# Shaping a Minibinder for a Putative NAD(P)H Nitroreductase

The surface our binder covers is mostly loops, with a stretch rich in arginine and lysine beside a hydrophobic patch. It belongs to a putative NAD(P)H nitroreductase from Bacillota. All structures and binding effects here are computed, not measured in a laboratory.

Target sequence: MDNFYELASKRQSCRNYSDRPVEKEKLMQCIKSAAIAPSACNGQPWHYTLITESETVTKLVRHLQSAGANRFTTKTPAFAVITEKPTNAMASMGERLKDQDFSSMDIGISVAHFVLQAEALGLSTCIIGWFNENGIKELLNIKKSDRIRLVIAVGYKDDSDKLRPKKRKSLEDVLTVIE

Starting binder, 71 residues: QSPFAGEFFSEDEEYIGEDLAGILEANEKDPNIKFDKEEKEILEKQARKYFHFIPGGEEKLKRFLEMLKEN

Structure prediction before any mutation:
Amino acid sequence: MDNFYELASKRQSCRNYSDRPVEKEKLMQCIKSAAIAPSACNGQPWHYTLITESETVTKLVRHLQSAGANRFTTKTPAFAVITEKPTNAMASMGERLKDQDFSSMDIGISVAHFVLQAEALGLSTCIIGWFNENGIKELLNIKKSDRIRLVIAVGYKDDSDKLRPKKRKSLEDVLTVIE
Amino acid sequence: QSPFAGEFFSEDEEYIGEDLAGILEANEKDPNIKFDKEEKEILEKQARKYFHFIPGGEEKLKRFLEMLKEN
């Protein structure tokens, strides 16, 4: 990719994966990029659980597909589960007093770093927001009081996954300029 | 505990429609899958919008709404 806009334009959600395994080194690079994301008060309220072991992948997929959603995950070779961790005490107090969910915003920024780094490495991803949260917590020994915010499916796309037009609002619908 | 931990997170309307179709088909095979009141409201709103983007969507919407009423 010669520039960032071209990278961001090429990245699209992929729901057609080959079963080719993902190199651990590439997944570690995605984590490194996610970990340097900015966060409110530098609280870094995220924890990444990478899952590539086949038995655990199979168990995770059952919780992703509960009620019938996310059927594409049957062939996805790797996942990252993102848990919200308590931020530092000052950031947590600020969120409560300001009625702002900065930790969710922080995680969104970190995940954007992850999925764009994946694209730059030739990987494809799909961000998943609908899953059996308690089932995943039990599988991964995550405290019930913590929240799983997102799951990322990661793999090499199948040849059938074609680039699709991005259907987005016009710039005038999302932008006001005050000069 | 609910099997859902949020809303559909997808930029492609076809993918949301695909997930809703999967939910419909899974419920037809195992009607013991239950949704609470808030989940039904979310699913109905999503179904009315997103079945439009997949093949056979009008017929699937009718089946989905009936499934929610009986759930």
């Amino acid at each position: 990719m010669d520039n960032f806009y071209e990278l961001a334009s090429k990245r699209q959600s992929c729901r057609n994966y080959s079963d080719r395994p993902v190199e651990k080194e590439k997944l570690m690079q995605c984590i490194k990029s996610a970990a340097i994301a900015p966060s409110a008060c530098n609280g870094q309220p995220w924890h990444y659980t990478l899952i590539t072991e086949s038995e655990t992948v199979t168990k995770l997929v059952r919780h992703l597909q509960s009620a019938g959603a996310n059927r594409f995950t049957t062939k996805t070779p790797a996942f990252a589960v993102i848990t919200e961790k308590p931020t530092n005490a000052m950031a947590s107090m600020g969120e409560r007093l300001k009625d702002q969910d900065f930790s969710s915003m922080d995680i969104g920024i970190s995940v954007a770093h992850f999925v764009l780094q994946a694209e730059a490495l030739g990987l494809s991803t799909c961000i998943i927001g609908w899953f059996n949260e308690n089932g995943i917590k039990e599988l991964l020994n995550i405290k019930k009081s913590d929240r799983i915010r997102l799951v990322i499916a990661v793999g090499y796309k199948d040849d059938s996954d074609k680039l699709r037009p991005k259907k987005r609002k016009s710039l005038e619908d999302v932008l006001t300029v005050i000069e | 505990q609910s099997p859902f931990a949020g809303e559909f997170f997808s930029e492609d309307e076809e993918y949301i429609g695909e997930d809703l179709a999967g939910i419909l088909e899974a419920n037809e095979k195992d009607p013991n899958i239950k949704f609470d009141k808030e989940e039904k409201e979310i699913l109905e709103k999503q179904a009315r919008k997103y079945f439009h983007f997949i093949p056979g969507g009008e017929e699937k919407l009718k089946r989905f709404l009936e499934m929610l009423k009986e759930n």

Each step makes substitutions in the reference, the best binder so far, and is judged against it.

## The binder's opening loop and first helix

Step 1 changes A to R at position 5, where the loop alanine grazes target G129, F131, E133 and R147. Is this predicted to strengthen or weaken binding?

Prediction: It strengthens binding, and the variant becomes the reference. The arginine sits near the like charge of target R147. Binder N27 gains a hydrogen bond to the backbone of target A67, while binder E13 loses its salt bridge to target K167. These contacts do not clearly explain the gain.

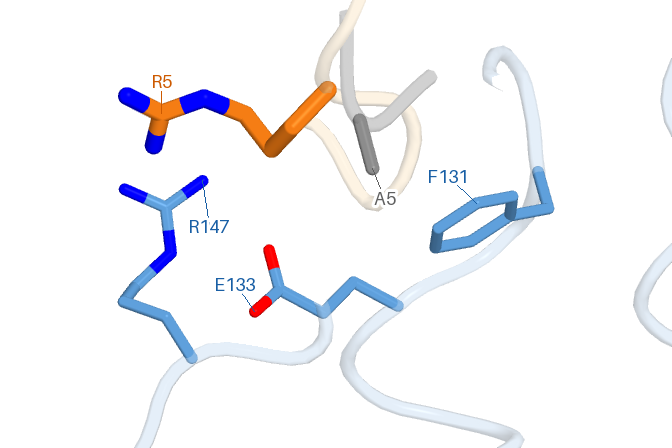
A to R at position 5 near target F131, E133 and R147, with the old side chain gray, the new one orange and target residues blue. Throughout, dashed lines are the polar contacts of just the one model drawn; the discussion ignores those that don't recur across predictions.

Step 2 changes P to K at position 3, F to M at 4 and Y to R at 15. Binder P3 shares a backbone hydrogen bond with target E133, binder F4 lies against target A67 and W130 through N132, and binder Y15 hydrogen-bonds to target S13, R15 and R164. Is stronger binding likely?

Prediction: No, it probably weakens. The variant cannot be placed reliably on the target, and no single substitution can be blamed.

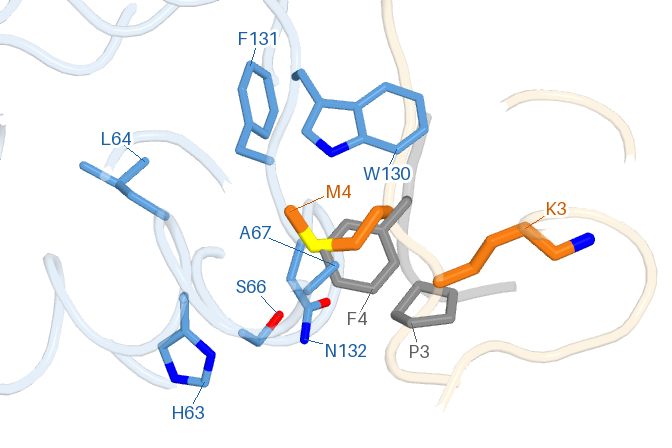
F to M at position 4 and P to K at 3, with target A67, W130, F131 and N132.

Step 3 changes only Y to R at position 15, removing the ring that rests against target S13 and R15. Does binding survive intact?

Prediction: No, modelled binding weakens, again without a dependable pose. Losing the tyrosine's contacts beside target arginines may be costly in this particular sequence.

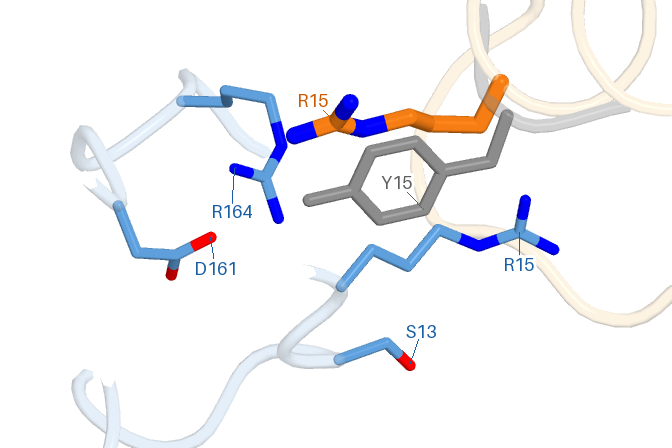
Y to R at position 15, with target S13, R15, D161 and R164.

Step 4 combines F to M at position 4, Y to R at 15 and F to A at 35. Binder F4 and Y15 have the contacts just described, while loop residue F35 has no lasting target contact. Is this a stronger binder than the reference, or a weaker one?

Prediction: A stronger binder, and all three substitutions carry forward. Binder M4 lies against target W130 and F131, binder R15 hydrogen-bonds to the backbone of target S13, and binder A35 skims target A67. Binder R5, G6 and F8 gain contacts with target F131, G129 and A69, respectively, though bonds to target N70 and R71 disappear. Since arginine alone hurt, its effect seems to depend on the accompanying substitutions.

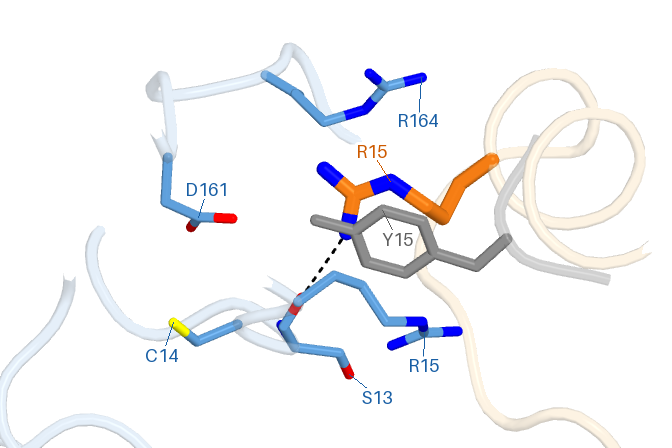
Y to R at position 15, with target S13, C14, R15, D161 and R164.

Step 5 changes R to F at position 15, D to Y at 19 and L to M at 43. Binder R15 lies along target R15 and R164, binder D19 forms a salt bridge with target R15, and binder L43 meets target W130. Does this variant bind more tightly?

Prediction: No, far less tightly, and no reliable pose emerges. Crowding aromatic rings into a charged site while removing a salt bridge is a plausible cause.

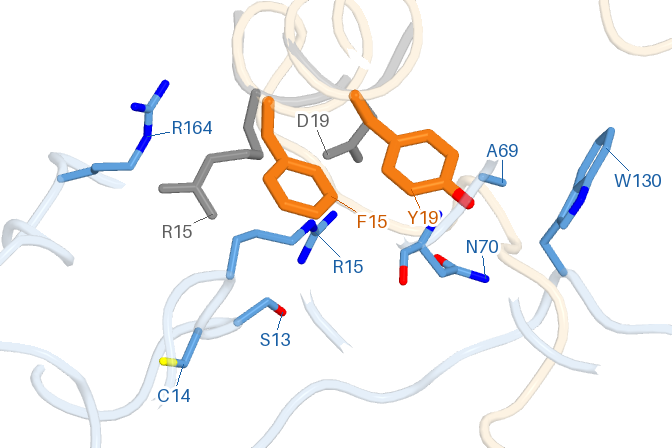
R to F at position 15 and D to Y at 19, overlaid on the earlier pose, with target R15, N70 and R164.

Step 6 changes P to Y at position 3, R to H at 5 and E to L at 39. Binder P3 grazes target E133, binder R5 makes backbone hydrogen bonds with target W130 and F131, and binder E39 hydrogen-bonds to target S66 while touching W130. Suppose we claim this impairs recognition. True?

Prediction: True, severely, and the pose becomes uncertain. Leucine cannot replace the glutamate's hydrogen bond, although the loop substitutions may also contribute.

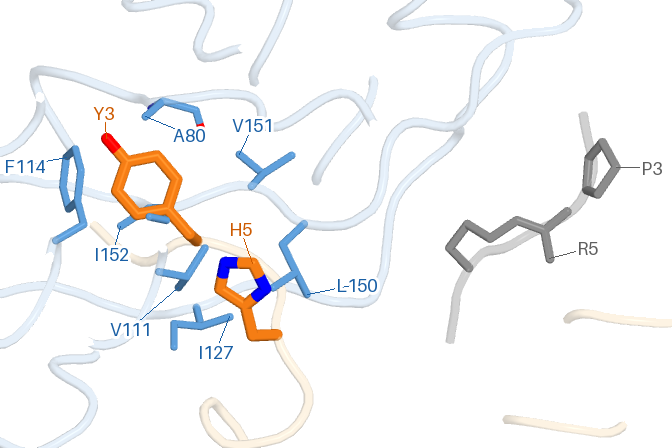
R to H at position 5 and P to Y at 3, overlaid on the earlier pose, with target F114, I127 and L150.

## Around the target's basic loops

Step 7 changes R to Y at position 15, restoring the original residue where arginine contacts target S13, R15 and R164. Should binding strengthen or weaken?

Prediction: It weakens. Tyrosine touches target R164 without recovering its former hydrogen bonds, and binder D12 loses its salt bridge to that residue. Compare step 3: the preferred side chain here apparently depends on the rest of the binder.

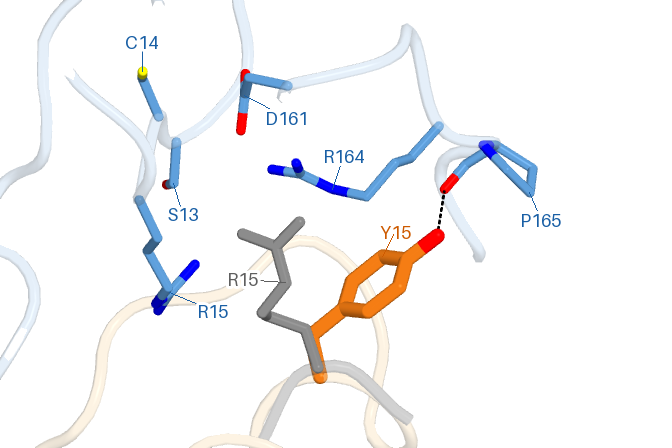
R to Y at position 15, with target S13, R15, D161 and R164.

Step 8 changes D to Y at position 12, N to Y at 27 and K to V at 34. Binder D12 forms a salt bridge with target R164, binder N27 hydrogen-bonds to the backbone of target A67, and binder K34 brushes that alanine. Is this likely to strengthen binding?

Prediction: No, it probably weakens it greatly. Binder Y12 hydrogen-bonds to target R164, but binder Y27 has no stable contact and V34 stays peripheral. The lost charge pair and backbone contact may both matter.

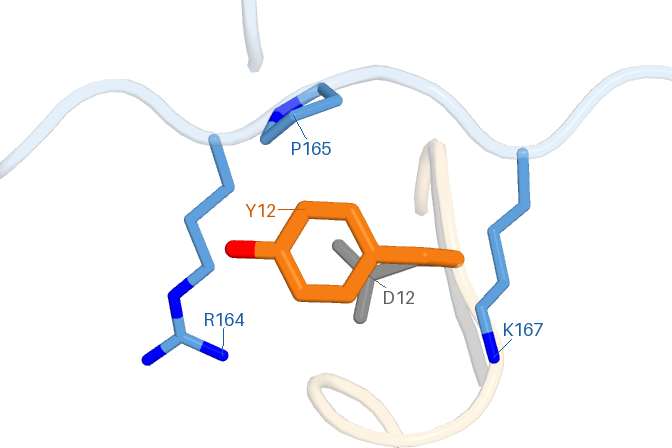
D to Y at position 12, with target R164, P165 and K167.

Step 9 changes S to A at position 10, which skims target S13 and R15, and Q to L at 46, a second-helix position without persistent target contact. Does binding come through intact?

Prediction: Yes, and it improves, giving a new reference. Binder A10 remains in light contact and L46 makes no steady contact, so the interface offers no clear explanation.

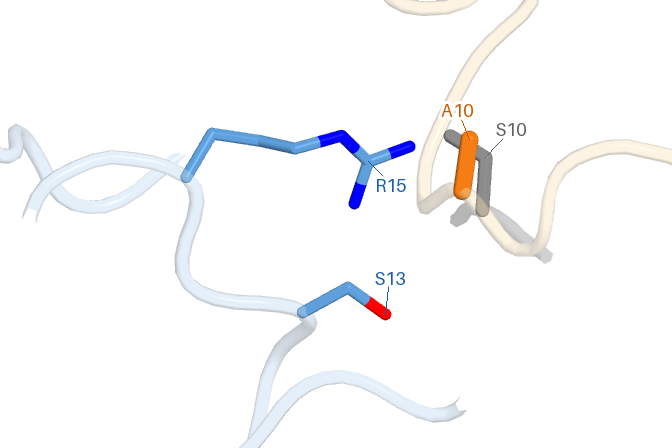
S to A at position 10, with target S13 and R15.

Step 10 changes E to W at position 11. This loop glutamate forms a salt bridge with target R11, hydrogen-bonds to target S13, and holds target K167 and R168 through its backbone. Do we expect a stronger binder or a weaker one?

Prediction: A much weaker one. Tryptophan lies against target I127 instead, and binder F8 and F9 lose contacts. A bulky, neutral ring probably cannot sustain the polar network that positions this loop.

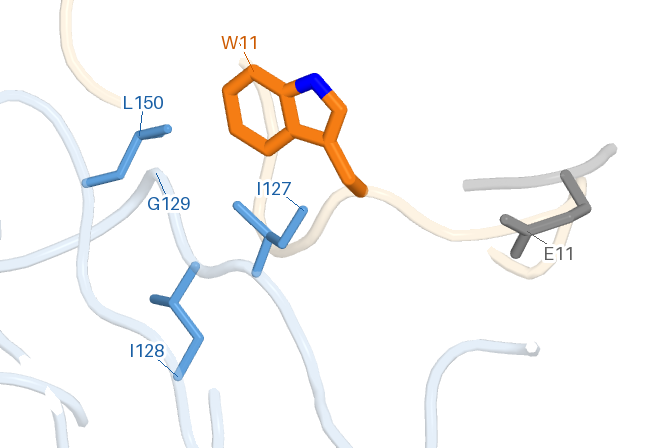
E to W at position 11, with the old binder overlaid on the new pose, near target I127, G129 and L150.

## The W130 patch and neighboring target loops

Step 11 changes D to Q at position 19 and E to H at 39. The aspartate pairs with target R15, and the glutamate contacts target S66 and W130. Does the variant hold the target more tightly?

Prediction: No, far less tightly. Binder Q19 and H39 still touch target R15 and W130, but the salt bridge and the hydrogen bond to target S66 vanish, as does binder D12's salt bridge. Touch alone seems a poor replacement for these polar interactions.

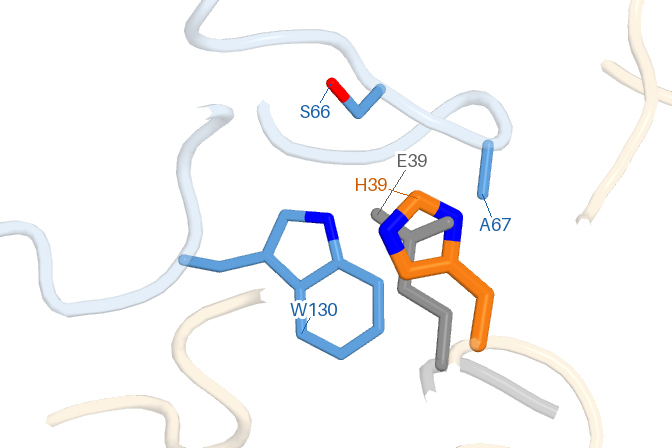
E to H at position 39, with target S66, A67 and W130.

Step 12 changes G to L at position 6, whose backbone bonds to target G129, and A to Y at 10, which brushes target S13, R15 and R168. Is it true that recognition would suffer?

Prediction: True, and badly. Binder L6 keeps the bond and reaches target W130, while binder Y10 makes only glancing contact. Binder F9's backbone hydrogen bond moves from target R15 to S13, suggesting that added bulk shifts the loop.

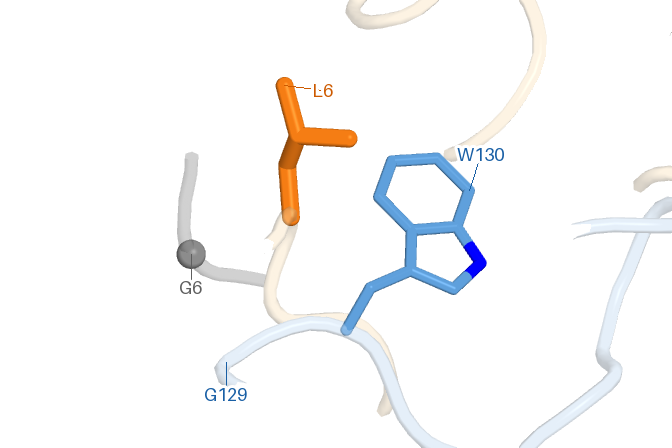
G to L at position 6, with target G129 and W130.

Step 13 changes D to Q at position 12, which pairs with target R164 and touches K167, and A to M at 26, which rests against target R71. Is binding predicted to strengthen or weaken?

Prediction: It weakens sharply, leaving no trustworthy pose. As in step 8, losing the aspartate's charge is a suspect, though neither step isolates it.

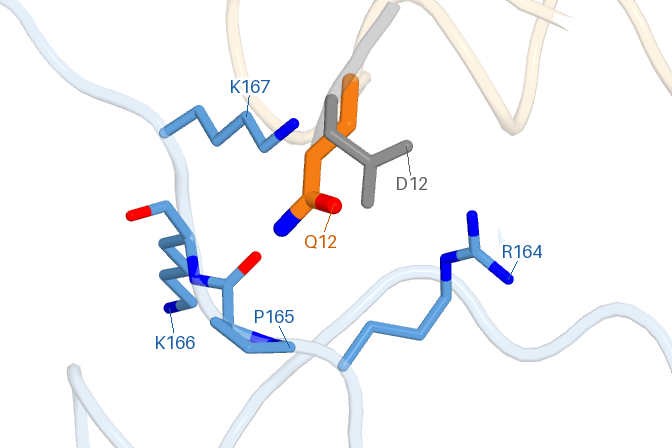
D to Q at position 12, overlaid on the earlier pose, with target R164, K166 and K167.

Step 14 changes I to L at position 23, which sits against target A69, and K to R at 34, which grazes target A67. Is a gain in binding likely?

Prediction: No, it is probably neutral, so the reference stays. Binder L23 spreads across target A67, G68 and A69, while binder R34 remains peripheral. Both substitutions conserve side-chain character, which may explain the tolerance.

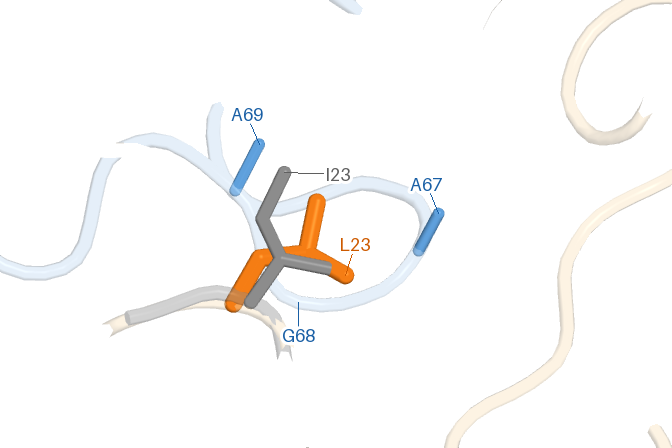
I to L at position 23, with target A67, G68 and A69.

Step 15 changes E to K at position 7 and G to N at 22, which only brush target G129 and G68, respectively. Does binding survive intact?

Prediction: Yes, and it improves, so both carry forward. Binder K7 skims target G129 and W130, and binder N22 skims target G68. Such faint contacts leave the gain unexplained.

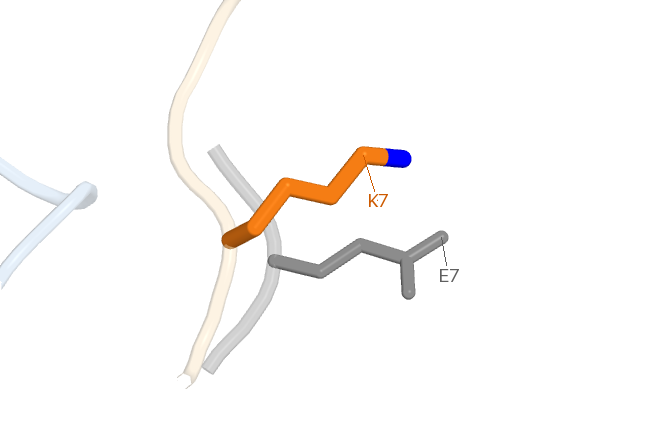
E to K at position 7, with no target residue close enough to draw.

Step 16 changes F to M at position 8, nestled against target A69 and W130, and E to Q at 18, which forms a salt bridge with target R164. Which describes the result better, a stronger binder or a weaker one?

Prediction: A far weaker one. Neither new residue keeps hold of the target, and binder E11 and R15 lose salt bridges to target R11 and D161. Removing both ring and charge may loosen the wider interface.

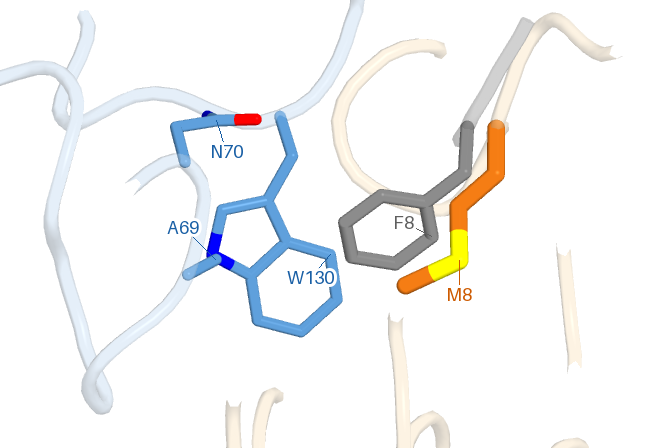
F to M at position 8, with target A69, N70 and W130.

## The whole interface

The best design overall: QSPMRGKFFAEDEERIGEDLANILEANEKDPNIKADKEEKEILEKLARKYFHFIPGGEEKLKRFLEMLKEN

It carries M4, R5, K7, A10, R15, N22, A35 and L46 from steps 1, 4, 9 and 15. It is predicted to bind far better than the start, with a confidently modelled interface.

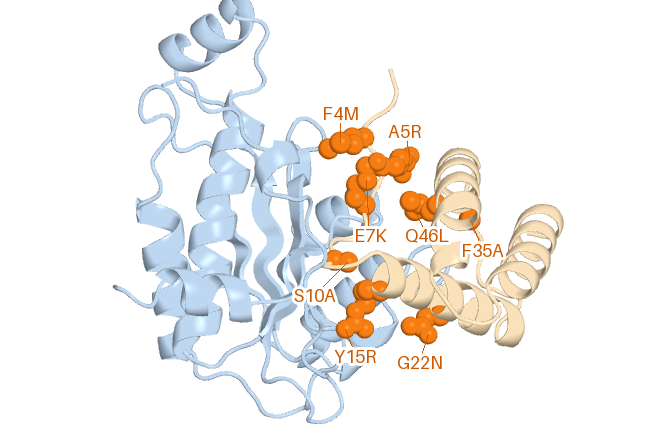
The final complex, with the target pale blue, the binder pale orange and side chains that differ from the start as orange spheres.

What does this target want? The predictions favor acidic side chains facing its basic loops: binder E11 with target R11 and S13, binder D12 and E18 with target R164, and binder D19 with target R15. The evidence is clearest for E11, the only one of these substituted alone.

They also favor hydrophobic cover: binder F8, I42 and L43 around target W130, binder F9 against target I127 and L150, and isoleucine or leucine at position 23 against target A69. Polar binder residues N27 and E39 add hydrogen bonds to target A67 and S66.

The predictions argue against neutralizing those interface acids or enlarging positions 6 and 10 together. At position 15, they favor arginine only in designs that also carry M4 and A35, so judge that position in the context of the whole binder.